Target, a DJ-1/PfpI domain-containing protein from Mycoplasmatota: MNLLVIIEDNFKDVELVTPLTIFQTSQKFNKIDFYNPTLKVAKGVNGLAKIENIHNEININDYDMVFIPGGPGSQDLRKNLKSINIINQLYEKMNKKLVAICDAPNVLSEHKIIQNEKFSSYPTDWSSEYRTSNWTTELISKSNNKLYTGNSPYSSAKLAFMVIIEVFGYDVALKTYQIFAGSPDAKEIVL

Starting nanobody (VHH): QVQLVESGGGVVQPGRSLRLSCAASGFTFSSSFMGWYRQAPGKQRELVASINADGDYINYADSVKGRFTISRDNSKNTMYLQMNSLKPEDTAVYYCAKYGLEGGRFLPYWGQGTQVTVSS

Predicted starting complex, target first:
């Protein structure tokens, strides 16, 4: 599976690093590329992560899944129509999988990429009008076999494991968990 | 409440075929990754085949690859296992399974199972 990460400066470090590490541990992702239309480098808001290999142009046909971390960078994403259009093309036009966390799902609701789908997000003040009847306080949510959302930095690992379970199956996710949690004899995933 | 009901098991001769069905209720079947597991006497339960919600990602155990075909009909909330060229080694109780998040844990839900016996 080929993953596209829509990245902004001031992304939430744990919301990027934790899911990507879990995805890599699963050995089911052949490619993980980062996109921003202008940035060459993106720095996490916590000063712990830095992304230097950012594509300013991509072929959307190369990707099966798009991932969007949250954090203060979501305010820039709200205004980034090139990135919004790529997300909409992959999710709505091409029926690809969409994973978003924290404030990022609120941006997707604002831009009507998420319309009637159940979603989880961080309850930021700015997003109250975009968190309507389909919004939930659940830590993680799935909808339409292609939308997977988490509400917070705390949901990062749980969201990633839900994606692996729903896309690749429980046995793949259990093997990933055994490695990631240092529990080689685990018979169930406990998060 | 999640309910999974397996059917289609029986006693057959080697080389014959069976088709198992799993009727699902109490959850959104069309959005769930589903699986068939089996357990032979004195052995651990093992994955036989699994299928994602859209039916476009499928896994098979090496021992059944090329002989068994998993499928689903989301309009009928039913999963199937077509078992061709059956061998005595396929003798087991076959279980339908779904995974869900419960109390912070990803737990499987199992049906009661259906017996498949392959003998001359």
């Amino acid at each position: 599976m080929n993953l596209l990460v829509i990245i902004e400066d001031n992304f939430k470090d744990v919301e990027l690093v934790t899911p990507l590490t879990i995805f890599q541990t699963s050995q089911k992702f052949n490619k993980i590329d980062f996109y921003n239309p202008t940035l060459k480098v993106a720095k996490g808001v916590n000063g712990l992560a830095k992304i230097e290999n950012i594509h300013n142009e991509i072929n959307i046909n190369d990707y099966d899944m798009v991932f969007i971390p949250g954090g203060p960078g979501s305010q820039d994403l709200r205004k980034n129509l090139k990135s919004i259009n790529i997300i909409n093309q992959l999710y709505e036009k091409m029926n690809k999988k969409l994973v978003a966390i924290c404030d990022a799902p609120n941006v997707l609701s604002e831009h009507k990429i998420i319309q009637n789908e159940k979603f989880s997000s961080y309850p930021t003040d700015w997003s109250s009008e975009y968190r309507t009847s389909n919004w939930t306080t659940e830590l993680i949510s799935k909808s339409n076999n292609k939308l997977y959302t988490g509400n917070s930095p705390y949901s990062s690992a749980k969201l990633a494991f839900m994606v692996i379970i729903e896309v690749f199956g429980y046995d793949v996710a259990l093997k990933t968990y055994q490695i990631f949690a240092g529990s080689p004899d685990a018979k169930e995933i406990v998060l | 409440q999640v309910q999974l009901v397996e059917s289609g098991g029986g006693v057959v001769q080697p080389g014959r075929s069976l088709r198992l069905s799993c009727a699902a209720s109490g959850f959104t079947f069309s959005s769930s990754f589903m699986g068939w597991y089996r357990q032979a006497p004195g052995k651990q339960r093992e994955l036989v085949a699994s299928i994602n919600a859209d039916g476009d990602y499928i896994n098979y155990a090496d021992s059944v690859k090329g002989r068994f075909t998993i499928s689903r009909d989301n309009s009928k909330n039913t999963m199937y296992l077509q078992m061709n060229s059956l061998k005595p080694e396929d003798t087991a109780v076959y279980y339908c399974a779904k995974y869900g998040l419960e109390g912070g844990r990803f737990l499987p839900y199992w049906g009661q199972g259906t017996q498949v016996t392959v003998s001359s």

The site centres on the target's helical region from Lys158 to Val172. Around it lie strand residues Lys97, Ile140 and Lys142, loop residue Asn145, and the C-terminal tail ending at Leu191. Numbering is sequential along each chain and follows no antibody scheme.

In the nanobody's CDR3, Phe106 nestles among target Lys158, Phe161, Met162, Ile165, Tyr170, Ile189 and Leu191, while Gly104 and Arg105 engage the tail. Phe33 in CDR1 covers target Glu166 to Gly169, CDR2 reaches target Lys97, Asn145 and Phe168, and framework residues Tyr37 and Leu47 meet target Asp171.

All structures and binding effects here come from computation, with nothing measured. Every mutation is in the nanobody, and each mutant is compared with its parent, the best design at that point.

Asp54Gly, in CDR2, reduces predicted binding. The parent's aspartate forms a salt bridge with target Lys97 and a hydrogen bond with Asn145. Glycine has no side chain to make either and also loosens the backbone. The mutant has no reliably modelled pose, so these explanations are inferred from the parent.

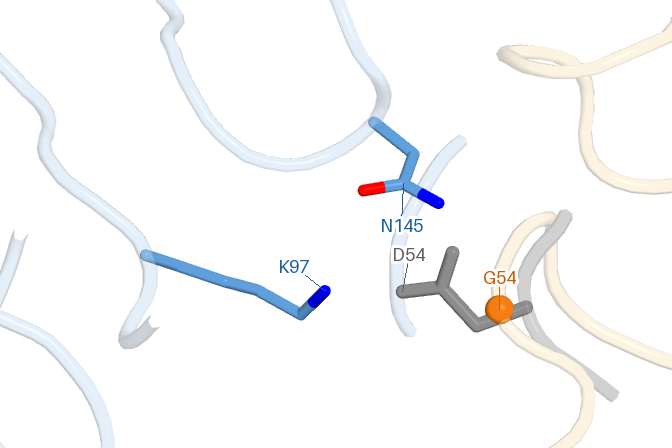
Asp54Gly beside target Lys97 and Asn145, with the old side chain in gray, the new residue in orange and target residues in blue. Here and below, any dashes link polar atoms that lie close in one sampled model; the description keeps to bonds found in a majority of the models.

Phe106Asp, in CDR3, also lowers predicted binding. The phenyl ring normally sits in a largely hydrophobic pocket between the target's helix and tail. The mutant cannot be placed with confidence, plausibly because burying a carboxylate there costs its hydration while giving up the ring's packing.

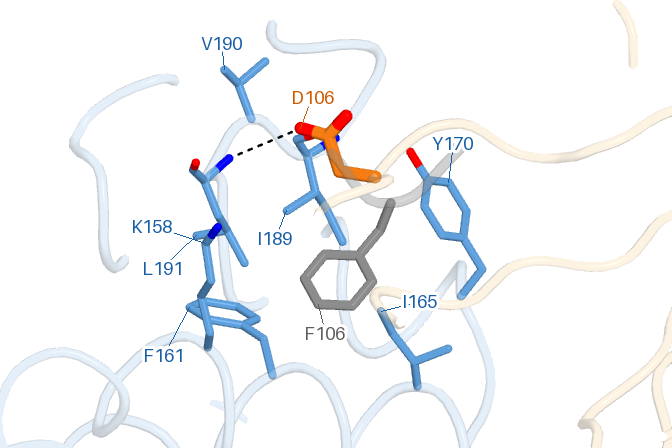
Phe106Asp among target Lys158, Phe161, Ile165, Tyr170 and tail residues Ile189 to Leu191.

With Phe33Val/Phe106Leu, predicted binding is reduced. Both replacements are hydrophobic, but they shrink the side chains lying over target Glu166 to Gly169 and inside the pocket. No dependable pose emerges, and the loss cannot be assigned to either mutation alone.

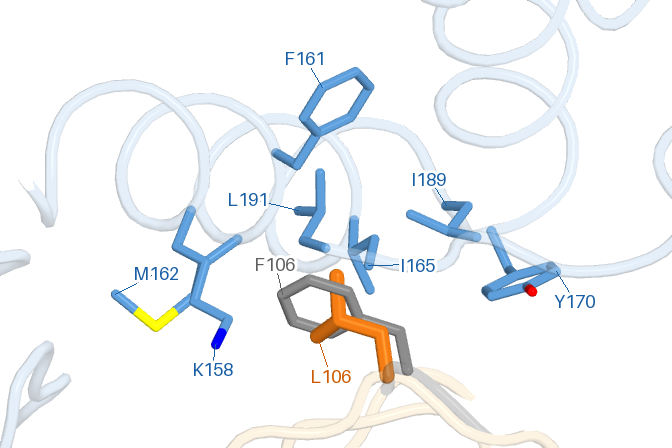
Phe106Leu with target Lys158, Phe161, Met162, Ile165, Tyr170, Ile189 and Leu191.

Ser31Thr/Gly104Tyr, spanning CDR1 and CDR3, leaves predicted binding essentially unchanged. Position 31 keeps its backbone hydrogen bond to target Lys142, as does position 104 to target Leu191. Such bonds need no particular side chain, which may explain the tolerance. Thr31 also touches target Asn145, and nanobody Phe106 gains a main-chain bond with target Ile189, without evident benefit. The starting design remains the parent.

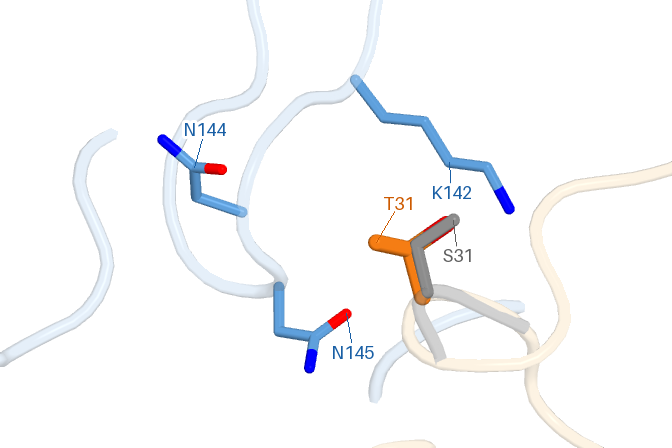
Ser31Thr near target Lys142, Asn144 and Asn145.

Phe33Leu on its own reduces predicted binding. In the parent, the flat ring lies across target Glu166, Val167, Phe168 and Gly169. The leucine mutant gives no trustworthy complex to inspect, but the result suggests that shape matters here beyond simple hydrophobicity.

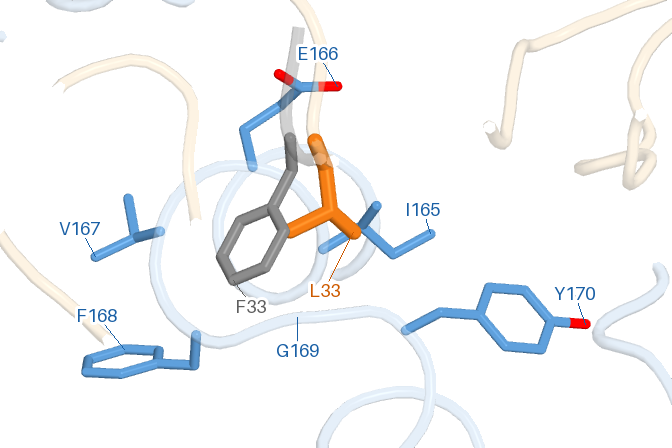
Phe33Leu against the target stretch from Ile165 to Tyr170.

Tyr57Leu, in CDR2, weakens predicted binding. The tyrosine rests against target Phe168, and leucine may be a poor substitute in that aromatic pairing. Its actual contacts are unknown because the mutant's placement is uncertain.

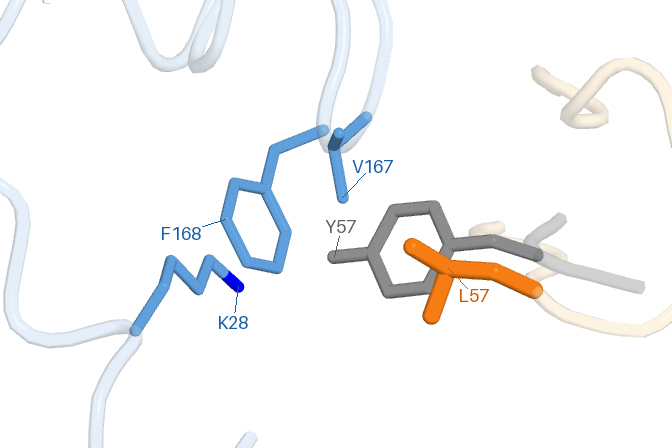
Tyr57Leu with target Lys28, Val167 and Phe168.

For Leu101Met/Phe106Met, both in CDR3, predicted binding is about the same, and the parent stays. Met106 keeps only target Ile165 and Tyr170 of the ring's partners. Meanwhile Met101 retains leucine's contact with target Ile140 and extends to Lys158 and Met162, which position 106 has vacated. One flexible side chain may be compensating for the other, though neither is tested alone.

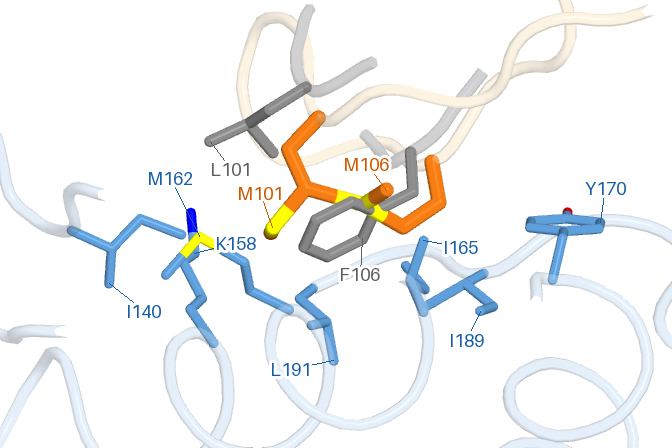
Leu101Met and Phe106Met with target Ile140, Lys158, Met162, Ile165, Tyr170, Ile189 and Leu191.

Asp54Asn reduces predicted binding. Asparagine is close to aspartate in size and could still hydrogen-bond to target Asn145, but it cannot form the salt bridge with Lys97. As with glycine, there is no convincing pose. Together, the two mutants suggest that this parent relies on the negative charge.

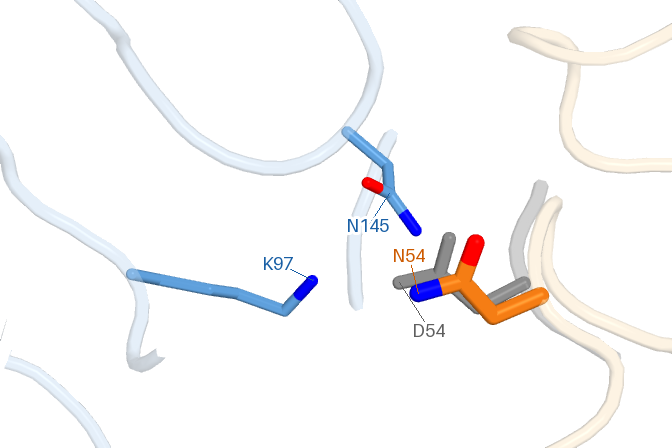
Asp54Asn beside target Lys97 and Asn145.

Predicted binding drops with Arg105Tyr, in CDR3. The arginine pairs with Glu188 on the target's tail, and a neutral aromatic ring cannot supply that attraction. The lost salt bridge is a likely cause, although the mutant complex is too uncertain to confirm it.

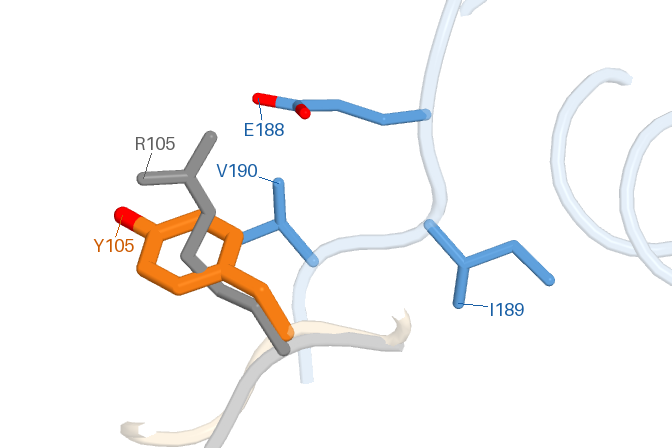
Arg105Tyr alongside target Glu188, Ile189 and Val190.

Ser31Thr alone makes no appreciable difference to predicted binding and is not kept. Threonine preserves the backbone bond to target Lys142 and adds both packing and a backbone bond with Asn145. Nanobody Phe33 and Phe106 also gain backbone bonds, to target Glu166 and Ile189 respectively. Extra contacts in a model do not necessarily make a better design.

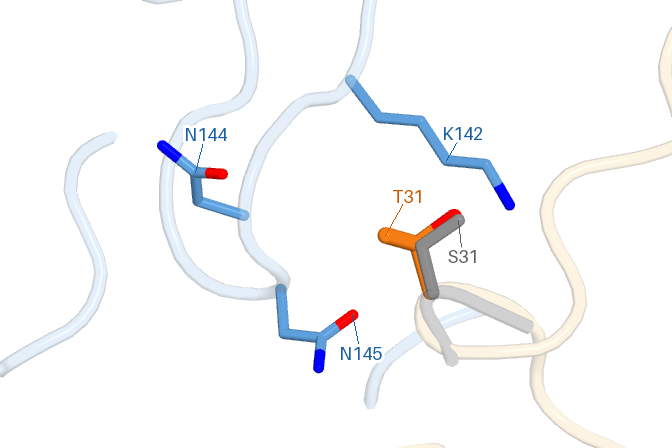
Ser31Thr with target Lys142, Asn144 and Asn145.

Gly104Asn improves predicted binding, and this mutant becomes the parent. The glycine shares a main-chain hydrogen bond with target Leu191, whereas the asparagine only grazes target Lys158. These contacts do not explain the gain. Simply replacing a flexible glycine seems insufficient too, since tyrosine here, paired with Ser31Thr, brings no improvement.

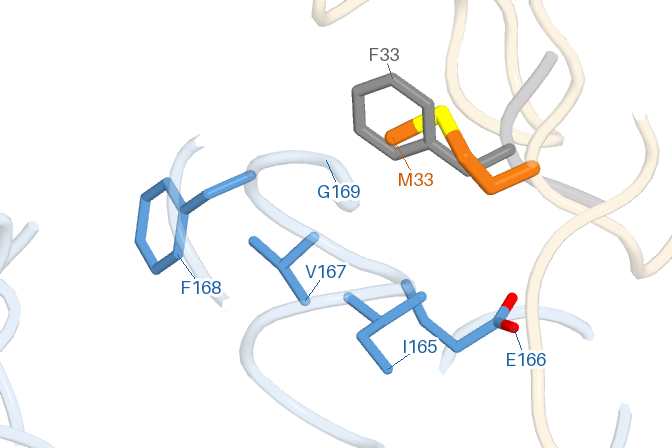
Phe33Met against target Ile165 to Gly169.



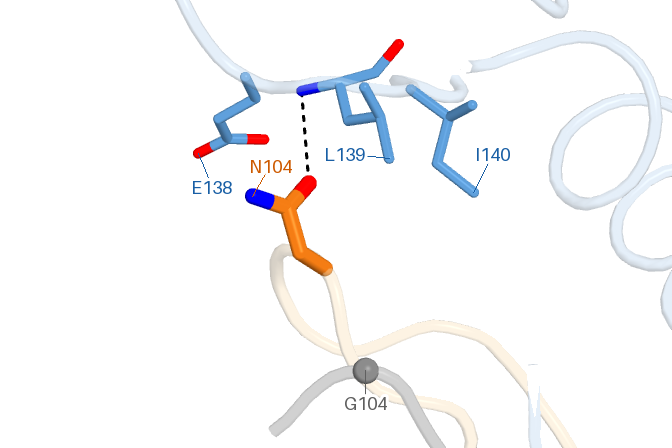
Gly104Asn, with the old binder laid onto the new pose, near target Glu138, Leu139 and Ile140.

Gly100Tyr, in CDR3 of the new parent, leaves predicted binding roughly level and is not carried forward. Neither residue makes a persistent contact with the target, so the ring appears to be accommodated without finding a partner.

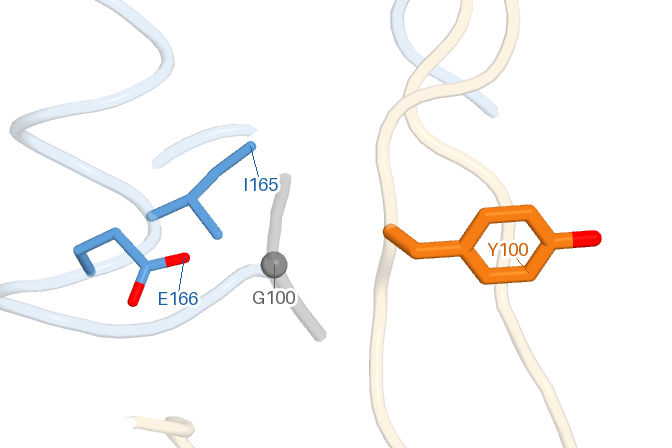
Gly100Tyr with target Ile165 and Glu166.

Pro108Leu, near the end of CDR3, greatly improves predicted binding and joins Gly104Asn in the parent. Proline has no stable target contact, while leucine leans on the ring of target Tyr170. Elsewhere, nanobody Tyr99 gains packing with target Ile165 and a hydrogen bond to Glu166, and nanobody Asn59 bonds to the backbone of target Phe168. In exchange, nanobody Ser31, Asp54 and Tyr57 respectively lose their packing with target Asn145, salt bridge to Lys97 and hydrogen bond to Lys28. The gain may come from the added hydrophobic contact, from the loop settling differently without proline, or both. The Lys97 salt bridge appears dispensable in this arrangement.

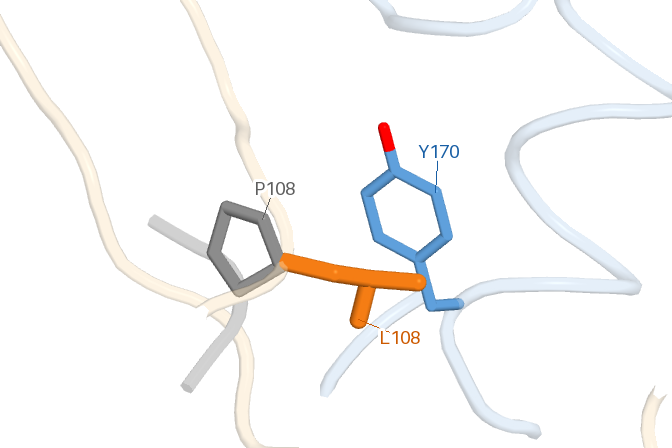
Pro108Leu next to target Tyr170.

With Phe33Val/Leu101Arg, predicted binding is improved, and both mutations are carried forward. Val33 touches only target Glu166, a smaller footprint than the ring's. Arg101 keeps leucine's packing with target Ile140 and shows no salt bridge. Nanobody Asn52 gains a hydrogen bond to the backbone of target Val167, Tyr57 recovers its bond to target Lys28, and Phe106 trades target Leu191 for Phe161. Nanobody Tyr99 loses its hydrogen bond to target Glu166, and Arg105 its contact with target Val190.

A compact residue at 33 might let CDR2 approach the target differently, but neither mutation is isolated. Phe33Val also appears in the earlier, unfavorable pair with Phe106Leu, so its value may depend on the surrounding sequence.

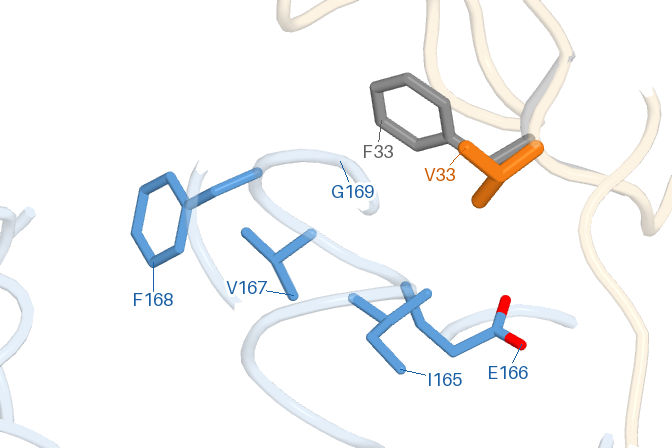
Phe33Val against target Ile165, Glu166, Val167, Phe168 and Gly169.

Val33Ile sharply reduces predicted binding, so valine stays. Isoleucine keeps target Glu166 and adds Ile165, but the hydrogen bonds from nanobody Asn52 to target Val167 and from Tyr57 to target Lys28 disappear, along with the packing of Arg105 against target Glu188. The extra carbon seems to disturb the neighboring contacts. Since the larger phenylalanine serves in earlier parents, shape and context are likelier explanations than size alone.

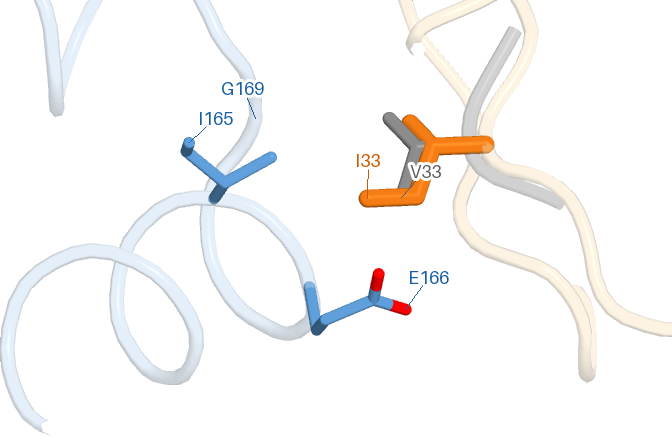
Val33Ile with target Ile165, Glu166 and Gly169.

The best design overall is Phe33Val/Leu101Arg/Gly104Asn/Pro108Leu, with a confidently modelled interface and predicted binding much improved over the start.

Its sequence: QVQLVESGGGVVQPGRSLRLSCAASGFTFSSSVMGWYRQAPGKQRELVASINADGDYINYADSVKGRFTISRDNSKNTMYLQMNSLKPEDTAVYYCAKYGREGNRFLLYWGQGTQVTVSS

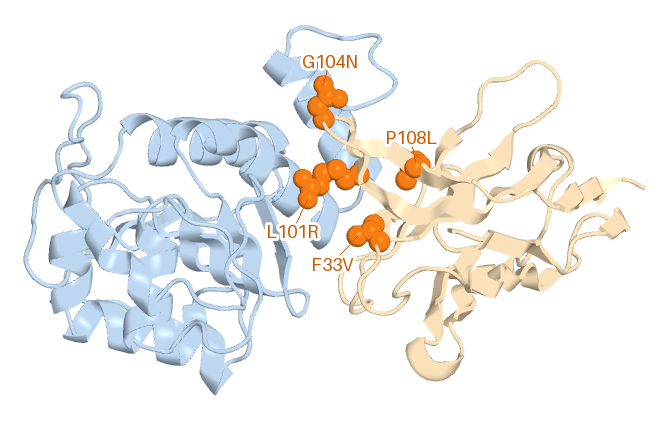
The whole final complex, with the target in pale blue, the nanobody in pale orange and the side chains that differ from the start as orange spheres.

Against this target, the predictions favor a hydrophobic CDR3 core: Phe106 in the pocket around target Phe161, Met162, Ile165 and Ile189, with Tyr99 and Leu108 against target Tyr170. Leucine at 108 gives the largest gain from a single mutation. Along the tail, they favor arginine at 105 opposite target Glu188, and asparagine at 104, whose backbone bonds to target Leu191 in the final model.

Outside that core, the preferred combination is valine at 33 together with Arg101, an aromatic Tyr57 against target Phe168, and Asp54, which ends up hydrogen-bonded to target Asn145. Framework Tyr37 and Leu47 still meet target Asp171, though neither is varied.

The predictions argue against a carboxylate in the pocket at 106, against removing the charge at 54 or 105, and against aliphatic replacements for Tyr57, all as tested on the starting design. At position 33, they warn against treating hydrophobic residues as interchangeable: leucine for phenylalanine and isoleucine for valine both reduce predicted binding.